# Substitutions in a minibinder against Acidihalobacter FliJ

The target is the flagellar FliJ protein from Acidihalobacter.

Target sequence: MSTRRADRLKPVQLQAARNAEAAAIQLAELSRAVEAARVRLSELRDWEQEYAQRMQEGTMNMGDLLDYRLFLQRLSDAGQAQQRVLQEAESAFQSGRTNWLELRARQEALSQVVLRYQQEAQTEAARREQRDADEFASSSARRRDGGE

Starting binder: DEEKERAMRRALRLIRLFLEDVDEFMDSGGSPPDKAEAEADFLYLEVYFFEFRFHYRFLDRRDDDDDEEFAEELRELERRYRELSRRFERFFRR

Backbone model:
């Protein structure tokens, strides 16, 4: 009974393991995307700060100042766009982590059920083996006593 | 001066590699990129082109051979950027 239950659950357990593994691989990719977005945003923010300081130093002619203000605006625009990319990457990572944890929990739960059925089957087999040995001993003793 | 030139050459190589990656992606026939991410990538490239023009203009071009080579390479990359930007806009409009 328990051996058949374990055998029937084994394909489900294997699929759960594959699902959890796929989720872990995807989570690693999402983690790398977050890191890449953080690095790029940090670079854009550093440039924005550097060139804002240069503007305040006041060493530019009028034509250069107008080009410089356009450049600072483009830096700000790029930083805002990259901030949104980072926020989306962080959200995707958190969703992927939640999904991975759920699939891992399902995998663990199935593994425990399969293990339990396998242990029950081993216990039942051991009880049958002991009972068969007892019946053999009793049958042998009964034959000697009866003399038939 | 020598350190600055190395930094500029490194940045131009990265821009060239990025443009090649975008061009390859658009030619591959795969799924379109995430629009927000693609827009962020092109804005980032635009910052690189402004940064190079800014440095080139304000560096007063001290070395004629290096300045001429940088200017030619920058013009080439700007042409490629504008072409890819037009293709990218048409790609997402369709």
């Amino acid at each position: 009974m328990s051996t058949r239950r374990a055998d029937r659950l084994k394909p489900v357990q294997l699929q759960a393991a594959r699902n959890a593994e796929a989720a872990a691989i995807q989570l690693a990719e999402l983690s790398r995307a977050v890191e890449a977005a953080r690095v790029r945003l940090s670079e854009l923010r550093d440039w924005e700060q550097e060139y804002a300081q240069r503007m305040q130093e006041g060493t530019m002619n009028m034509g250069d100042l107008l080009d410089y203000r356009l450049f600072l605006q483009r830096l700000s625009d790029a930083g805002q766009a990259q901030q949104r990319v980072l926020q989306e990457a962080e959200s995707a990572f958190q969703s992927g982590r939640t999904n991975w944890l759920e699939l891992r929990a399902r995998q663990e739960a199935l593994s425990q059920v399969v293990l339990r059925y396998q242990q029950e089957a081993q216990t039942e087999a051991a009880r049958r083996e002991q009972r068969d040995a007892d019946e053999f001993a009793s049958s042998s003793a009964r034959r000697r006593d009866g003399g038939e | 001066d020598e350190e600055k030139e190395r930094a500029m050459r490194r940045a131009l190589r990265l821009i060239r590699l990025f443009l090649e990656d975008v061009d390859e992606f658009m030619d591959s026939g795969g799924s379109p990129p995430d629009k927000a991410e693609a827009e962020a990538d092109f804005l980032y490239l635009e910052v690189y082109f402004f940064e190079f023009r800014f440095h080139y203009r304000f560096l007063d071009r001290r070395d004629d051979d290096d300045d001429e080579e940088f200017a030619e390479e920058l013009r080439e990359l700007e042409r490629r950027y504008r072409e890819l930007s037009r293709r990218f806009e048409r790609f997402f409009r369709r």

Every structure and outcome here is computed, and no binding was measured.

## Along the binder's second helix

The first candidate, A40->S/L43->V/F54->W, is inferior by the score to the starting design. It adds a hydroxyl, shortens an aliphatic side chain and enlarges an aromatic one. Neither binder has a reliable predicted placement on the target, so contacts cannot explain the difference.

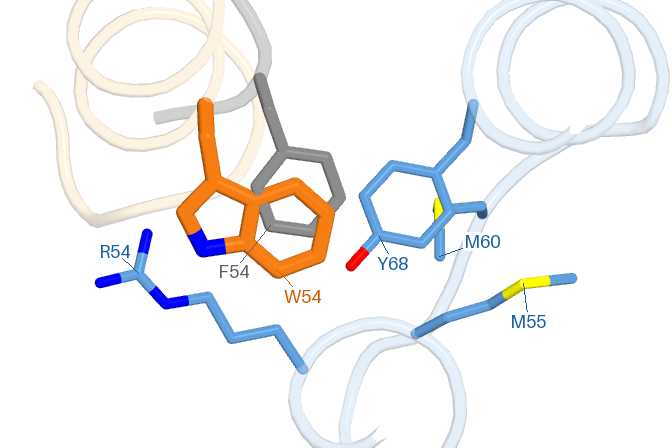
F54->W near target R54, M55, M60 and Y68, with the old binder laid onto the new pose; close-ups show old side chains in gray, new ones in orange and target residues in blue. Dashes in these pictures mark polar contacts in a single prediction; the text follows the consensus of the predictions, so the two can differ.

For V47->A, the predicted effect is negative. Trimming valine to a methyl group leaves the binder's placement uncertain, and the starting design remains the running best.

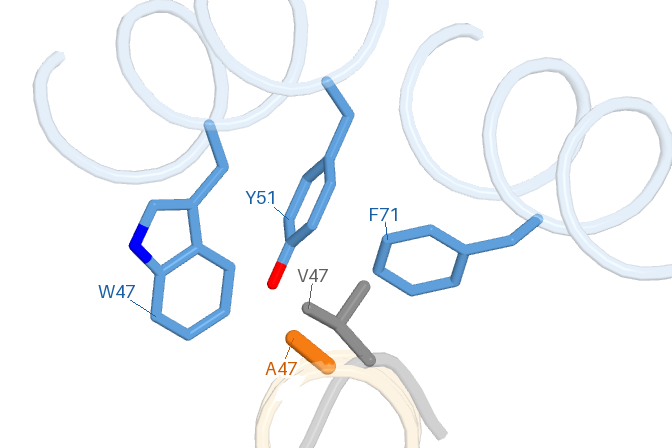
V47->A near target W47, Y51 and F71, with the old binder laid onto the new pose.

A36->R/Y44->W/F50->V also comes out inferior. A positive charge arrives, one ring grows and another disappears, but there is no dependable interface in which to separate their effects.

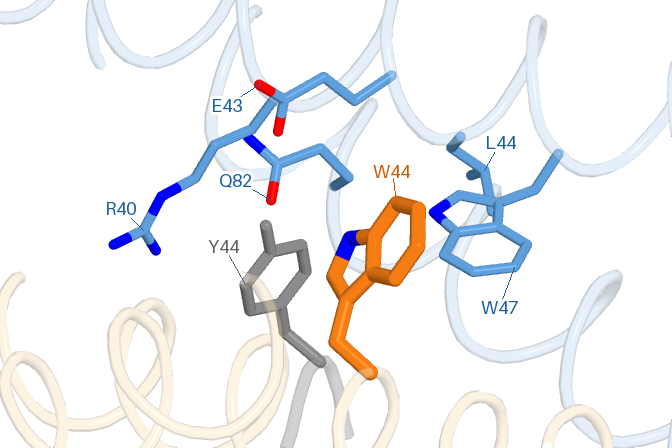
Y44->W with target R40, E43, L44, W47 and Q82.

The single substitution E46->A has a negative predicted effect. It removes a carboxylate from the binder, and with the pose unresolved the loss cannot be traced to a partner.

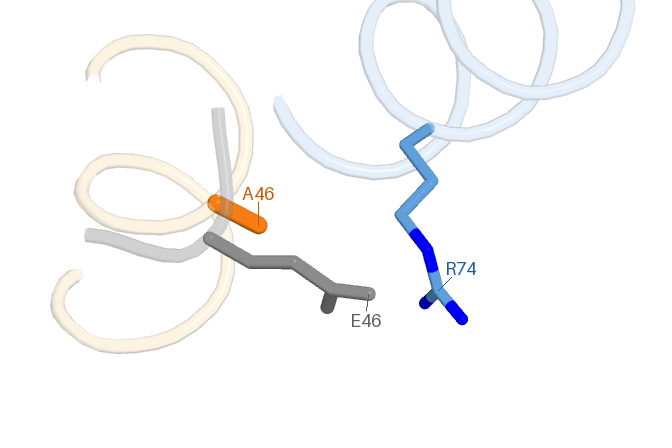
E46->A with target R74.

A36->V/R57->D/F58->N is probably inferior by the score. It adds a branched side chain, reverses a charge and exchanges a ring for an amide, again without producing a credible pose.

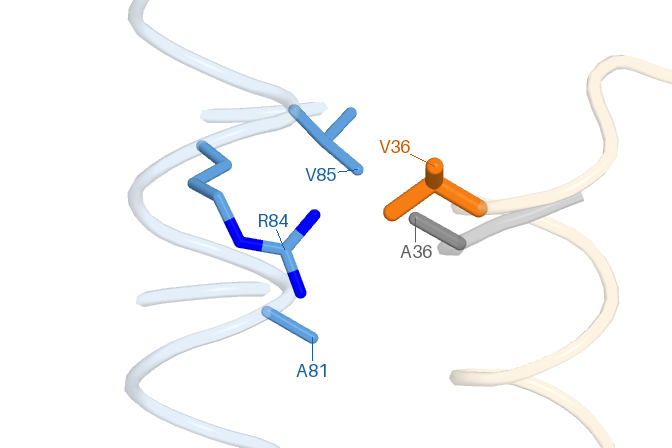
A36->V near target A81, R84 and V85, with the old binder laid onto the new pose.

With L43->A/Y44->I/F54->I, the predicted effect is negative. Three large side chains become smaller aliphatic ones and the placement stays unsettled, so the starting design is kept.

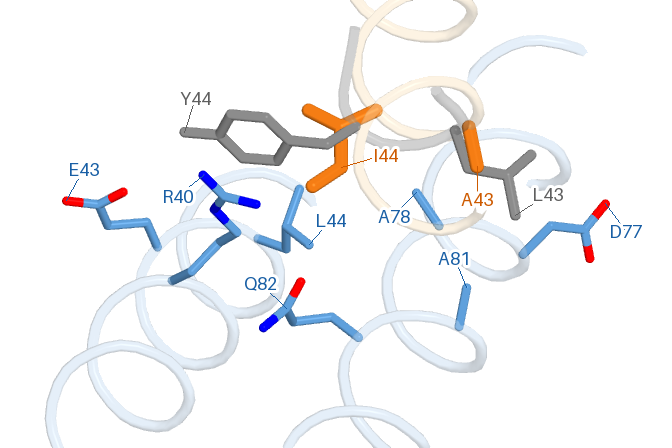
Y44->I and L43->A with target R40, E43, L44, D77, A78, A81 and Q82.

Y48->L is superior by the score and becomes the running best. The model now places the binder with confidence, with its L48 resting against target W47. Leucine offers a compact nonpolar surface, which may fit beside the indole ring more easily than tyrosine's longer, hydroxyl-tipped side chain.

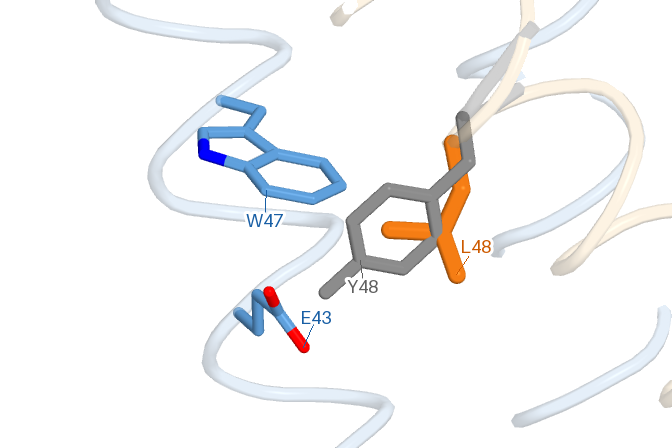
Y48->L with target E43 and W47.

## Facing the target from F71 to A89

The predicted effect of P33->L/L43->A/F50->A is positive, and all three substitutions are carried forward. Binder P33 had no consistent partner, whereas L33 lies against target E88 and A89. The new alanines keep their predecessors' partners, binder A43 meeting target A78 and binder A50 meeting target F71.

Nearby, binder A36 gains contact with target V85 and E88. Binder Y44 picks up target W47 while leaving target R40 and E43, including a hydrogen bond to the latter. Smaller side chains may let the helices sit closer while leucine extends the interface, but no one substitution can take the credit.

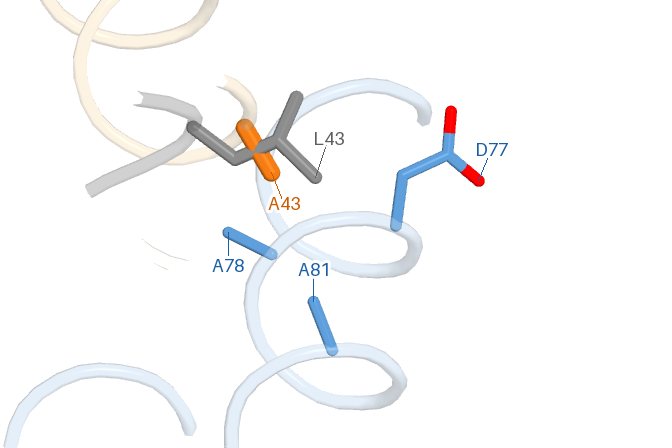
L43->A with target D77, A78 and A81.

P32->Y is far inferior to the running best. Binder P32 only grazes target E88, yet with tyrosine there the model can no longer place the binder reliably. So faint a contact does not explain the loss. Proline may instead help shape the start of the second helix.

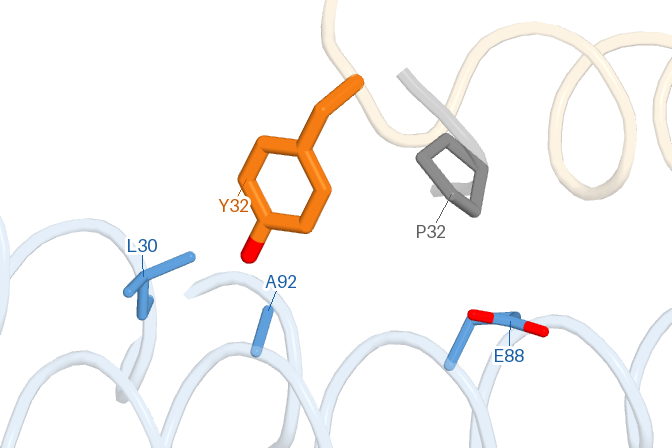
P32->Y near target L30, E88 and A92, with the variant laid onto the earlier design's pose.

A36->F/D41->Q/V47->D has a strongly negative predicted effect. In the running best, binder A36 fits against target V85 and E88, binder D41 forms a salt bridge with target R40, and binder V47 nestles among target W47, F71, R74 and L75. The candidate has no trustworthy pose. Crowding at position 36, the lost charge at 41 and a carboxylate in the largely nonpolar site at 47 are all plausible causes, and this result cannot separate them.

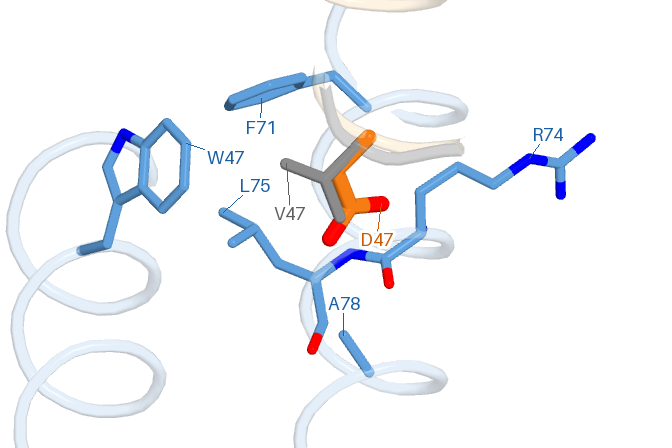
V47->D near target W47, F71, R74, L75 and A78, with the variant laid onto the earlier design's pose.

By the score, P32->R is far inferior. The pose survives, but arginine merely brushes target E88, as proline did, and forms no salt bridge despite the opposite charges. Binder A36 loses target E88 and binder Y44 regains target R40. These modest shifts hardly account for the drop, which again suggests a backbone role for proline.

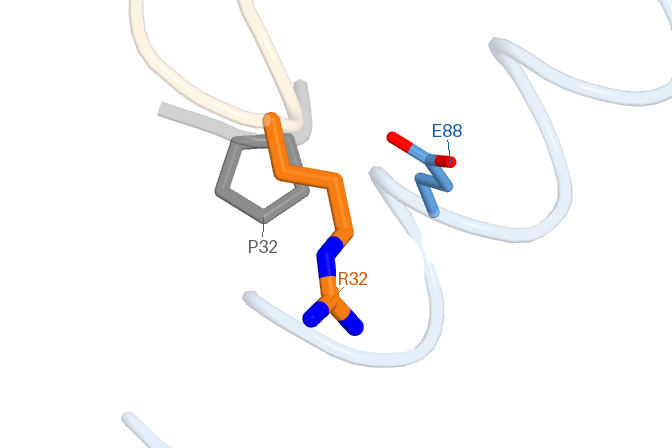
P32->R with target E88.

## Around target W47 and along the neighboring helix

Y44->I proves superior and becomes the running best. Binder Y44 touched target L44 and W47, while isoleucine keeps L44 and gives up W47. Binder E51 also loses its contact with target F71. The gain therefore does not come from added contacts, and a compact aliphatic group may simply fit better beside the target's leucine.

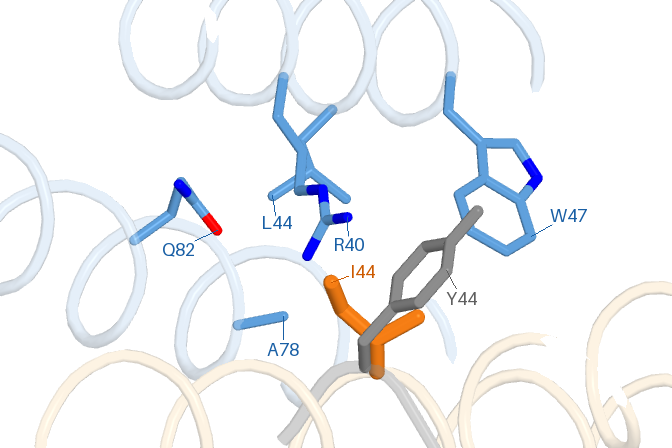
Y44->I with target R40, L44, W47, A78 and Q82.

For P32->E/A36->I/E51->D, the predicted effect is strongly negative. The pose becomes uncertain, so neither binder A36's former fit against target V85 and E88 nor binder E51's hydrogen bond to target Y51 has a dependable counterpart. Isoleucine may be too bulky and aspartate too short. However, both lone replacements of binder P32 also did badly, so losing the proline could be enough.

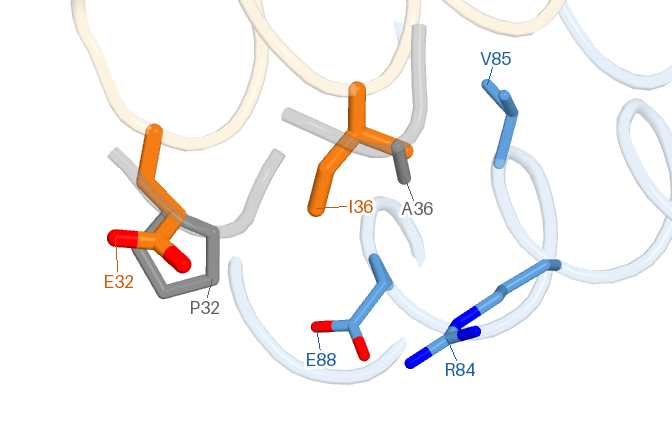
A36->I and P32->E with target R84, V85 and E88.

E46->A, now made on a confidently placed binder, is again inferior by the score. Glutamate and alanine both make only marginal contact with target R74, and binder E51 regains target F71. The contacts do not explain the decline, although removing a negative charge near the arginine could weaken their electrostatic attraction.

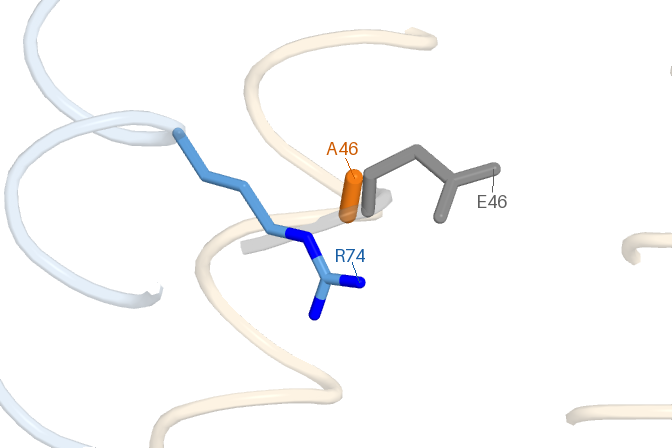
E46->A with target R74.

V47->A/D67->V has a positive predicted effect, and both substitutions are kept. Binder A47 retains valine's contacts with target W47, R74 and L75. Binder E51 gains a hydrogen bond to target W47 and now lies against both that ring and target Y51. Binder position 67, in the third helix, has no consistent target partner before or after.

The smaller residue at 47 may let binder E51 approach the rings. Yet V47->A alone was inferior in the starting design, so any benefit may depend on the intervening substitutions, or may come from D67->V.

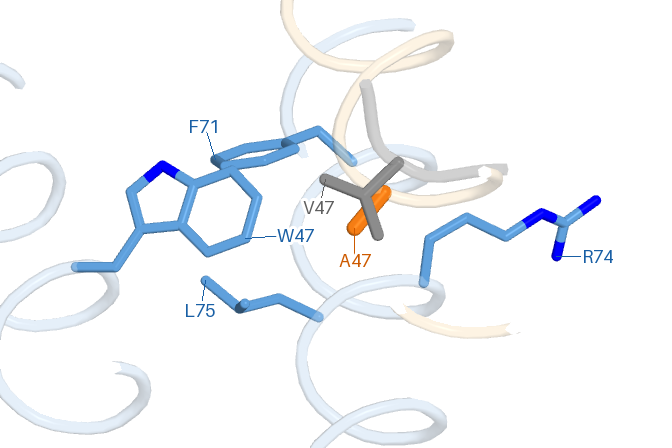
V47->A with target W47, F71, R74 and L75.

## The interface as a whole

This last candidate is the overall best, far superior by the score to the start and with a confidently predicted interface. It carries P33->L/L43->A/Y44->I/V47->A/Y48->L/F50->A/D67->V.

Final binder: DEEKERAMRRALRLIRLFLEDVDEFMDSGGSPLDKAEAEADFAILEALFAEFRFHYRFLDRRDDDDVEEFAEELRELERRYRELSRRFERFFRR

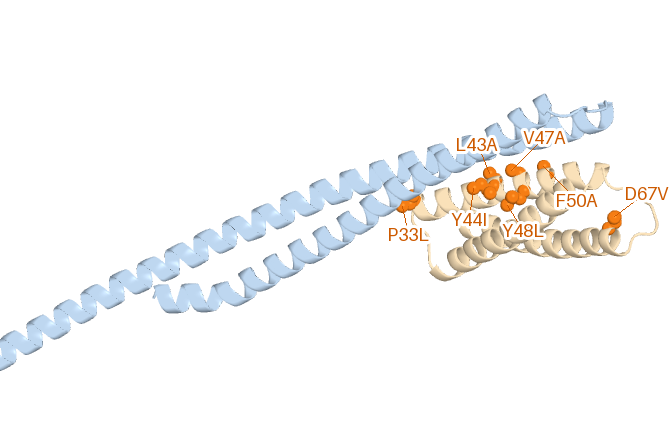
The final complex, with the target in pale blue, the binder in pale orange and side chains that differ from the start as orange spheres.

The predictions favor a binder whose second helix presents small side chains to the target. Binder A36, A40, A43, A47 and A50 follow a strip through target V85, A81, A78, L75 and F71. Larger aliphatic residues flank them: binder L33 at target E88 and A89, binder I44 at target R40 and L44, and binder L48 at target W47. Of these, only I44 and L48 show a gain in isolation.

Farther along, binder F54 sits among target Y51, M60, D64, D67 and Y68, and binder F58 meets target D64. Binder E51 hydrogen-bonds to target W47 and Y51, and binder H55 to target Y51 and R54. Complementary charges border the interface, with binder D41, E46 and R57 forming salt bridges to target R40, R74 and D67, respectively. From the first helix, binder E3 pairs with target R54 and binder R10 with target E50, while binder F18 rests on target R40. Most of these roles are read from the model rather than from single substitutions.

The predictions also favor keeping binder P32 and E46, and they disfavor tyrosine at binder positions 44 and 48. Bulk at binder position 36, a charge at 47 and shortened or neutralized acids at 51 and 41 look unfavorable too, though that evidence comes only from combined substitutions.